Designing a minibinder against a putative tRNA methyltransferase

The target was a putative tRNA (cytidine(34)-2'-O)-methyltransferase, possibly just one domain of it. Its binding site was a surface of loops, strands and helix, mixing charged and hydrophobic side chains.

Target sequence: MPFHIVLVEPEIPANTGNISRTCAATGAWLHLVKPLGFRIDDRELKRAGLDYWPAVKLEVHEHFGEVREKLSGARFFYTSTKGLVPYTEFRYRPGDVFVFGKETKGLPEELLRENMDCVIRIPMGTAVRSLNLSNAVAIVLYEALRQTGFPGLVLRGKGVDGTDADEDGADTGMGDNGPAGAAGRSLSGTAGTDAF

Starting binder, 82 residues: SFRSFADLMRDPRFRVHERYFIREVRRRLREARRRGESPAAAERRVRERVRRFIRRFRRYNGGADPDVNVEADVDAFLARVE

Co-folded model of the target and the binder:
Amino acid sequence: MPFHIVLVEPEIPANTGNISRTCAATGAWLHLVKPLGFRIDDRELKRAGLDYWPAVKLEVHEHFGEVREKLSGARFFYTSTKGLVPYTEFRYRPGDVFVFGKETKGLPEELLRENMDCVIRIPMGTAVRSLNLSNAVAIVLYEALRQTGFPGLVLRGKGVDGTDADEDGADTGMGDNGPAGAAGRSLSGTAGTDAF
Amino acid sequence: SFRSFADLMRDPRFRVHERYFIREVRRRLREARRRGESPAAAERRVRERVRRFIRRFRRYNGGADPDVNVEADVDAFLARVE
């Protein structure tokens, strides 16, 4: 079961565009809870990086309660600087849901109070109050992916030359096969991008 | 695993949440008193909130059946609130 990313009332289209690319790259579902601070027309989504729209598992909801109903059997984790424990202290499972608030205010305080036992914090120093929303999503999602073994993802690249080891032995000698998986190099819109 | 309240109290993650929830329960009881709510009604809501906390902690952190001994765990938690 893929992970779920929920953005509650996201305000900045570039952040949602970056997050959509991250979701497309990982197979995570993206849920947007209205109101949105931007229009969902193709032009704004395209400029924000939603060029990957065909690859994104996306749902748009009128309110957070709809997400709770549709995912009623799942575990929910709420990301906030107010969290009592770091995001690394939970053991995540396939199908877990990660909830993020709006850029200007985060999640509503009453929601956090009612769910403090499953609020997670990204540790940070004292020089800043919070992280950019797209960075926060990537950090939490990839910890969950790391814990579960990066299911369905290409783990290994082929090095600088792009040649697997097995082209080696046909003409002059023997070689080993390179790592599996050029298979994940091409999500739509990621063509020509060097992976970090 | 979390077989008893003592097992819960040995987990540092539970102790962080437990400390927070003790303060939260005390706050809710003070507010209910200020509103003139009956002590019995306030206790019922607090007990339900604590039950949800313990069940969810077990479900999220230990894999144990969240309903195992839950009422005894709630009793033990509330004994620490005073």

The binder's second helix lay against target residues Leu84, Val85, Met116 and Asp117. Its third helix ran along the target from Arg113 to Cys118 and reached Arg75, Phe77 and Phe90. All structures and outcomes here were computed, and none was confirmed by experiment. Each trial was made on the best design so far, called the working design, and compared with it.

The first trial, Y60M, came out far behind in the prediction. At the end of the third helix, binder Tyr60 had packed against target Arg75, Phe77, Phe90 and Cys118 and hydrogen-bonded to the backbone of Phe76. Methionine, with no ring or hydroxyl, lost that bond and the Phe90 contact, and binder Asn61 also left Phe90.

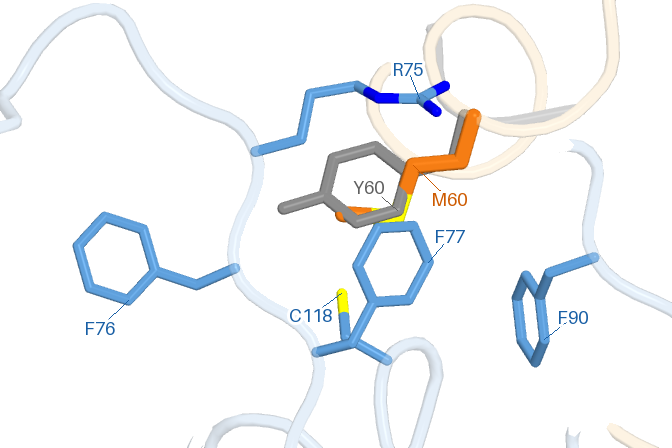
Y60M, with the old side chain in gray, the new one in orange, and target Arg75, Phe76, Phe77, Phe90 and Cys118 in blue. Only one of the repeated predictions is pictured each time, with dashes for its possible hydrogen bonds; the text counts only contacts that most of the models share.

With R56L, predicted affinity decreased sharply. One turn earlier in that helix, binder Arg56 had formed a salt bridge with target Asp117, hydrogen-bonded to Asn115 and the Glu114 backbone, and rested against Cys118. Leucine can supply neither charge nor side-chain hydrogen bonds, which probably explains why the variant could not be placed reliably.

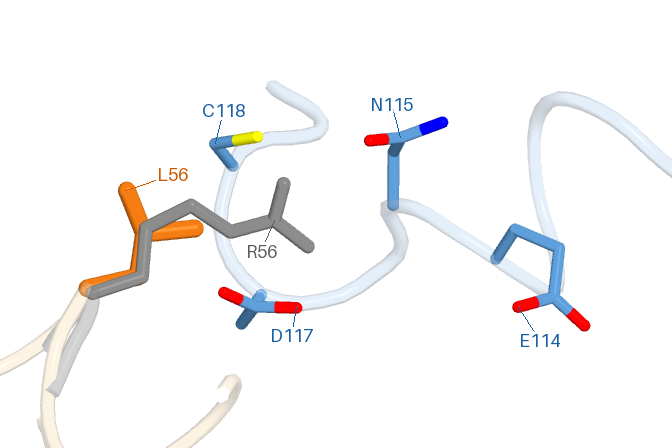
R56L, overlaid on the earlier pose, beside target Glu114, Asn115, Asp117 and Cys118.

The swap N61L ranked far lower. Leucine touched target Phe90, as binder Asn61 had, but binder Tyr60 lost Phe90 and Arg56 lost target Cys118. A greasier side chain beside an aromatic ring looks sensible, yet this one seemed to unsettle its neighbours.

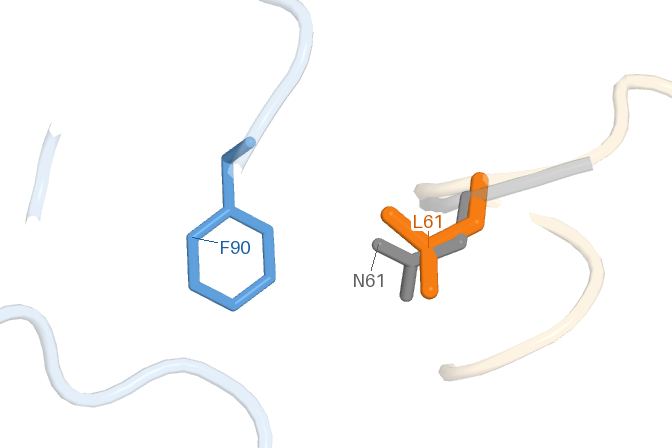
N61L beside target Phe90.

F53Y, in the middle of the third helix, underperformed in silico. Tyrosine lay against target Asp117 just as phenylalanine had, but its hydroxyl found no bond to the target. Further along, binder Tyr60 and Asn61 both came away from target Phe90.

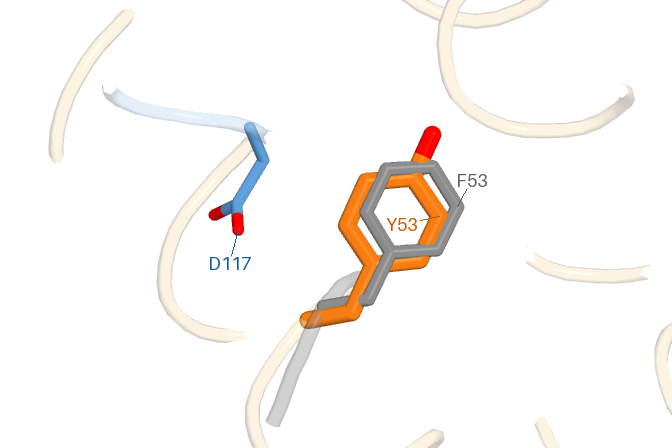
F53Y beside target Asp117.

N61D was expected to hurt badly. Aspartate, about the size of asparagine but charged, made no lasting contact with the target. Binder Tyr60 again lost target Phe90, while binder Val16 gained Val85. With leucine also disfavored, position 61 appeared to need something both small and neutral.

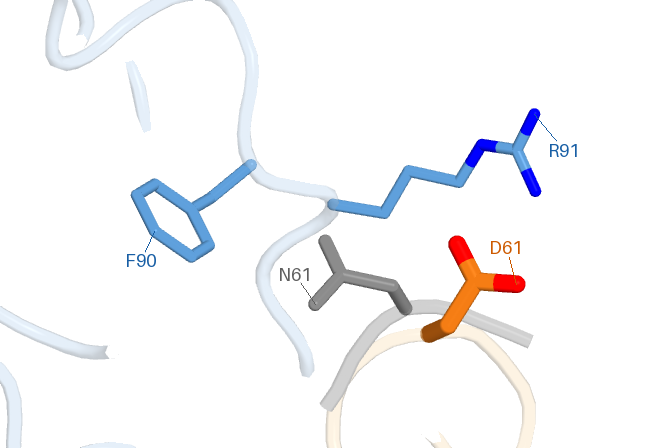
N61D near target Phe90 and Arg91.

Y60L ranked far below the working design. Leucine preserved the packing against target Arg75, Phe77, Phe90 and Cys118, but not the hydrogen bond to Phe76. Elsewhere, binder Arg59 gained a backbone bond to target Arg75, and binder Arg49 lost its bond to Arg113. Since methionine had also missed Phe76, hydrophobic packing alone seemed insufficient here.

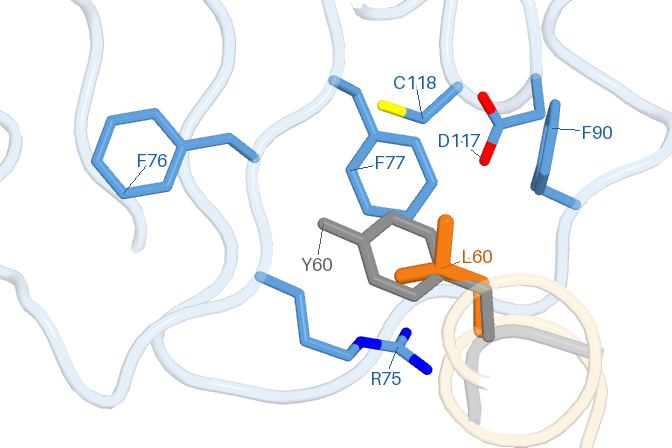
Y60L among target Arg75, Phe76, Phe77, Phe90, Asp117 and Cys118.

For Y60A, predicted affinity fell steeply. Alanine removed both the ring that had filled the space by target Phe77 and Cys118 and the hydroxyl available for bonding. No dependable binding arrangement emerged.

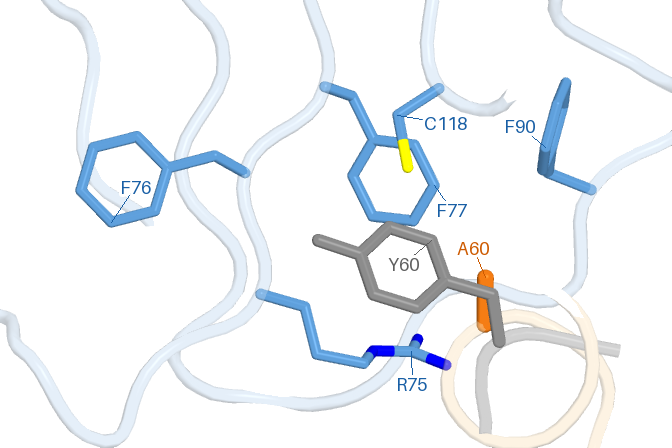
Y60A with target Arg75, Phe76, Phe77, Phe90 and Cys118.

The pair R56T/Y60D underperformed heavily in silico and left the binder's placement uncertain. Threonine lacks arginine's reach and charge for target Asp117, while aspartate put a charge where a ring had met target Phe77. Their separate costs could not be told apart.

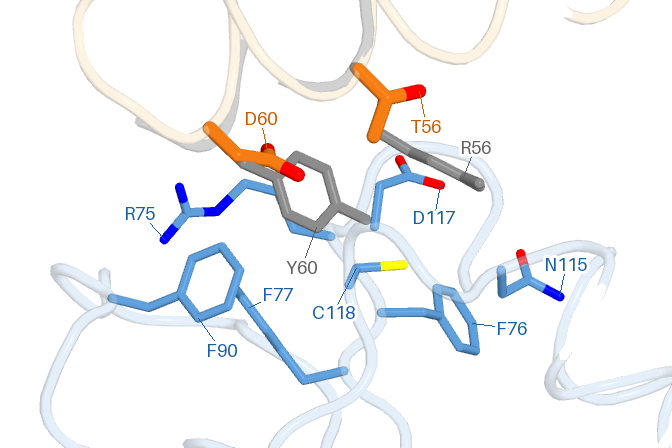
R56T/Y60D, overlaid on the earlier pose, with target Arg75, Phe77, Phe90, Asn115, Asp117 and Cys118.

R49Q/N61D also came out far behind in the prediction, without a trustworthy pose. Glutamine could not reproduce the salt bridge from binder Arg49, in the third helix, to target Glu114. However, N61D had already been very costly alone, so this trial said little about position 49.

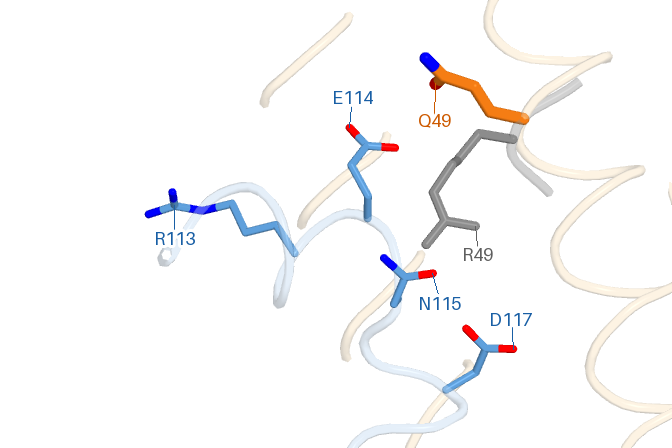
R49Q near target Arg113, Glu114, Asn115 and Asp117.

F53H ranked lower. The smaller, more polar ring still met target Asp117, but binder Tyr60 and Asn61 parted from target Phe90, as they had with F53Y. The contacts did not reveal how the effect travelled that far.

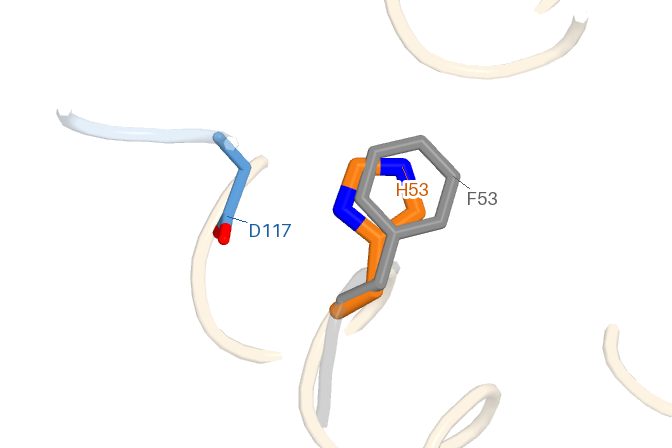
F53H beside target Asp117.

Predicted affinity decreased with F53N too. Asparagine only grazed target Glu114 and Asp117. The same Phe90 contacts vanished, binder Arg49 lost its bond to target Arg113, and binder Arg13 approached the like-charged target Arg91. Every replacement at 53 had been more polar than phenylalanine, suggesting that a nonpolar ring seated this helix best.

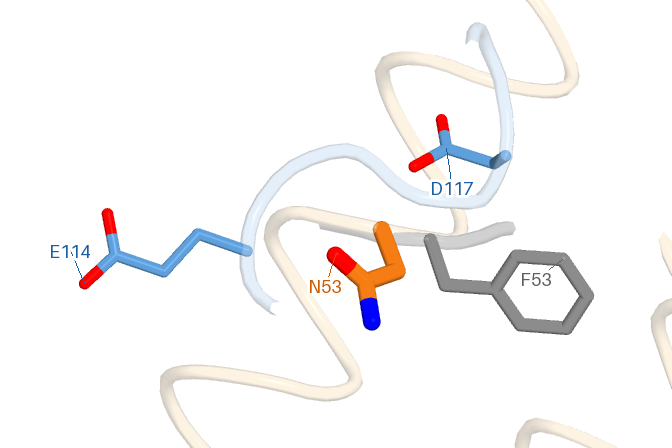
F53N near target Glu114 and Asp117.

Y60E was expected to hurt greatly, and it yielded no convincing complex. Target Arg75 might have offered glutamate a partner, but a flexible acid was probably a poor substitute for a ring against target Phe77 and Phe90. The starting sequence remained the working design.

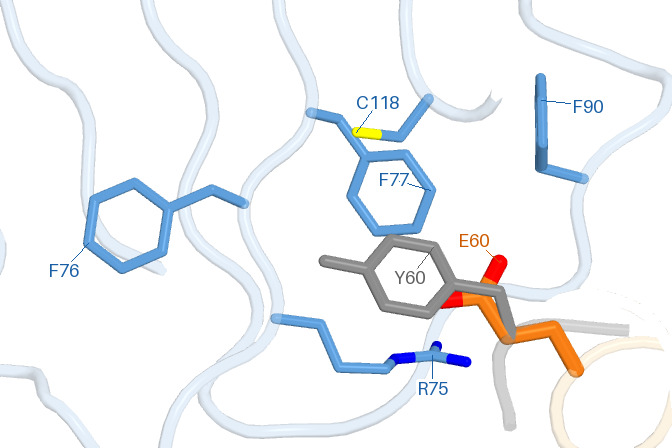
Y60E with target Arg75, Phe76, Phe77, Phe90 and Cys118.

Y20F/F21Y, in the second helix, came out ahead in the prediction. Binder Phe20 kept tyrosine's contacts with target Leu84 and Met116 and added Arg113. Binder Tyr21 still lay against target Asp117, but now hydrogen-bonded to it and to the Met116 backbone. In effect, a hydroxyl had moved from a greasy setting to one with polar partners.

Around them, binder His17 gained packing and a hydrogen bond with target Met116, and binder Arg28 switched its salt bridge from target Glu114 to Glu110. Binder Arg49 lost its bond to target Arg113, and Tyr60 lost target Phe90, so losing that contact was not always accompanied by a setback. Neither swap was tested alone, and both were carried into the working design.

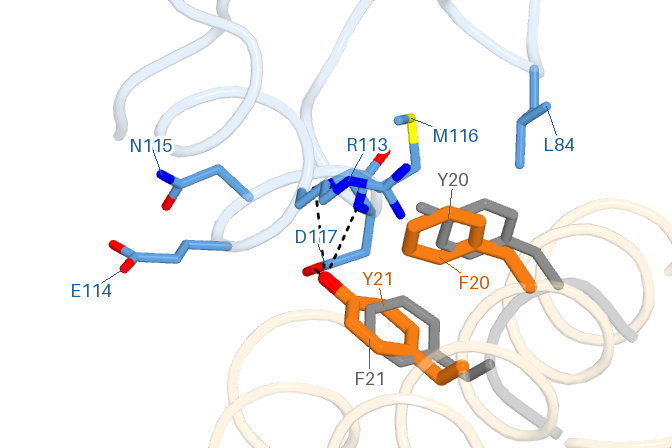
Y20F/F21Y with target Leu84, Arg113, Met116 and Asp117.

H17F outperformed the new working design in silico. One turn earlier in the second helix, histidine had touched target Leu84, Val85, Met116 and Asp117. Phenylalanine retained all of these and reached target Phe90, while giving up the hydrogen bond to the Met116 backbone. A nonpolar ring apparently suited this largely hydrophobic patch well enough to outweigh the lost bond. The swap was kept.

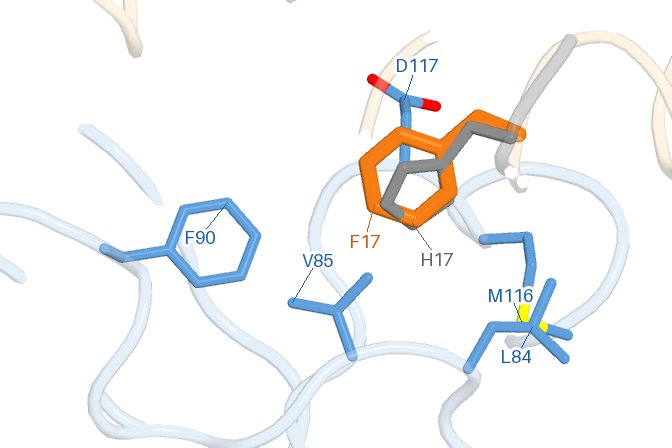
H17F among target Leu84, Val85, Phe90, Met116 and Asp117.

R49F/D73A ranked about level. Binder Phe49 gave up the salt bridge to target Glu114 and merely brushed it and Arg113, while binder position 73, in the fourth helix, had no stable target contact either way. Binder Tyr21 gained packing on target Met116, and binder Arg27 paired with target Glu110, although binder Glu24 also neared that acid. The Arg49 bridge seemed dispensable or compensated. The pair was not adopted.

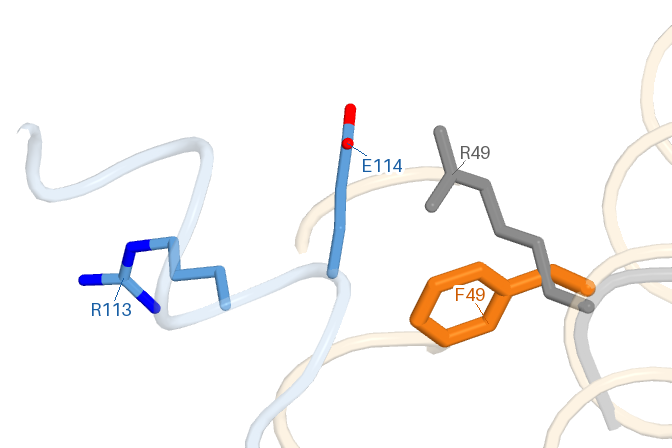
R49F near target Arg113 and Glu114.

V16I left predicted affinity essentially unchanged. In the second helix, isoleucine touched target Leu84 just as valine had, and binder Phe17 lost target Phe90. The extra carbon brought no evident benefit, and the tie suggested that Phe90 contact alone did not account for the gain from H17F. Valine stayed.

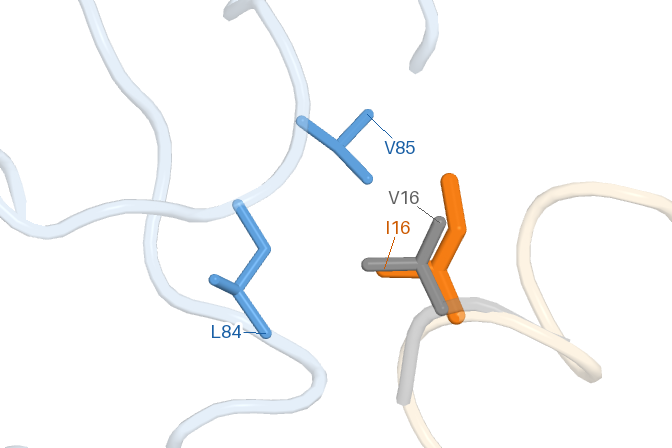
V16I near target Leu84 and Val85.

S4T/R28Q came out roughly even in the prediction. Binder position 4, in a loop, had no persistent target contact before or after. Gln28, in the second helix, dropped the salt bridge to target Glu110, while binder Arg49 gained packing against target Glu114. This outlying charge pair appeared to matter little, and neither swap was retained.

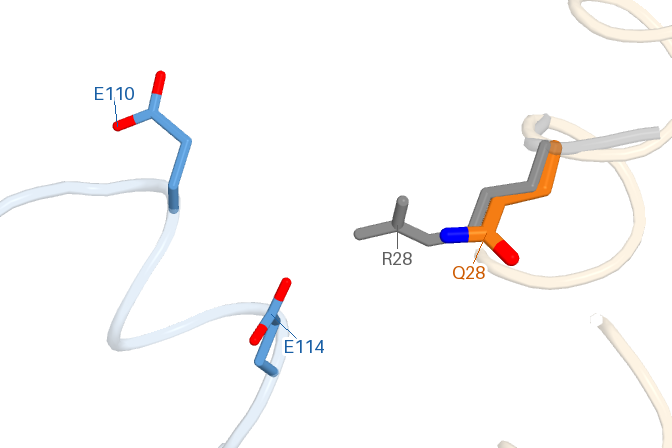
R28Q near target Glu110 and Glu114.

The best design overall carried H17F/Y20F/F21Y. It ranked far higher than the start, and its interface was predicted with confidence.

Final binder: SFRSFADLMRDPRFRVFERFYIREVRRRLREARRRGESPAAAERRVRERVRRFIRRFRRYNGGADPDVNVEADVDAFLARVE

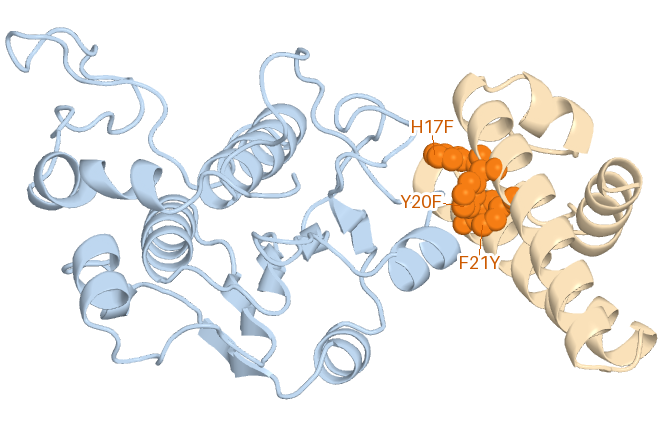
The final complex, with the target in pale blue, the binder in pale orange, and side chains that differ from the start as orange spheres.

For this target, the predictions favored an interface carried by two helices. On the third helix they favored Arg56, long and positive, against target Asn115 and Asp117, and Tyr60, able both to pack on target Phe77 and to bond to the Phe76 backbone. Nonpolar Phe53 and small, neutral Asn61 were preferred in support, although Asn61 made no steady target contact in the final model. On the second helix they favored a nonpolar ring at 17 against target Leu84, Val85 and Met116, together with the pairing of nonpolar Phe20 and a Tyr21 that bonded to target Asp117.

The changes to avoid were aliphatic or acidic residues at binder position 60, loss of arginine at 56, leucine or aspartate at 61, and more polar side chains at 53. Extra bulk at 16 offered no predicted gain, and the salt bridges from binder Arg28 and Arg49 appeared replaceable, though only paired swaps tested them.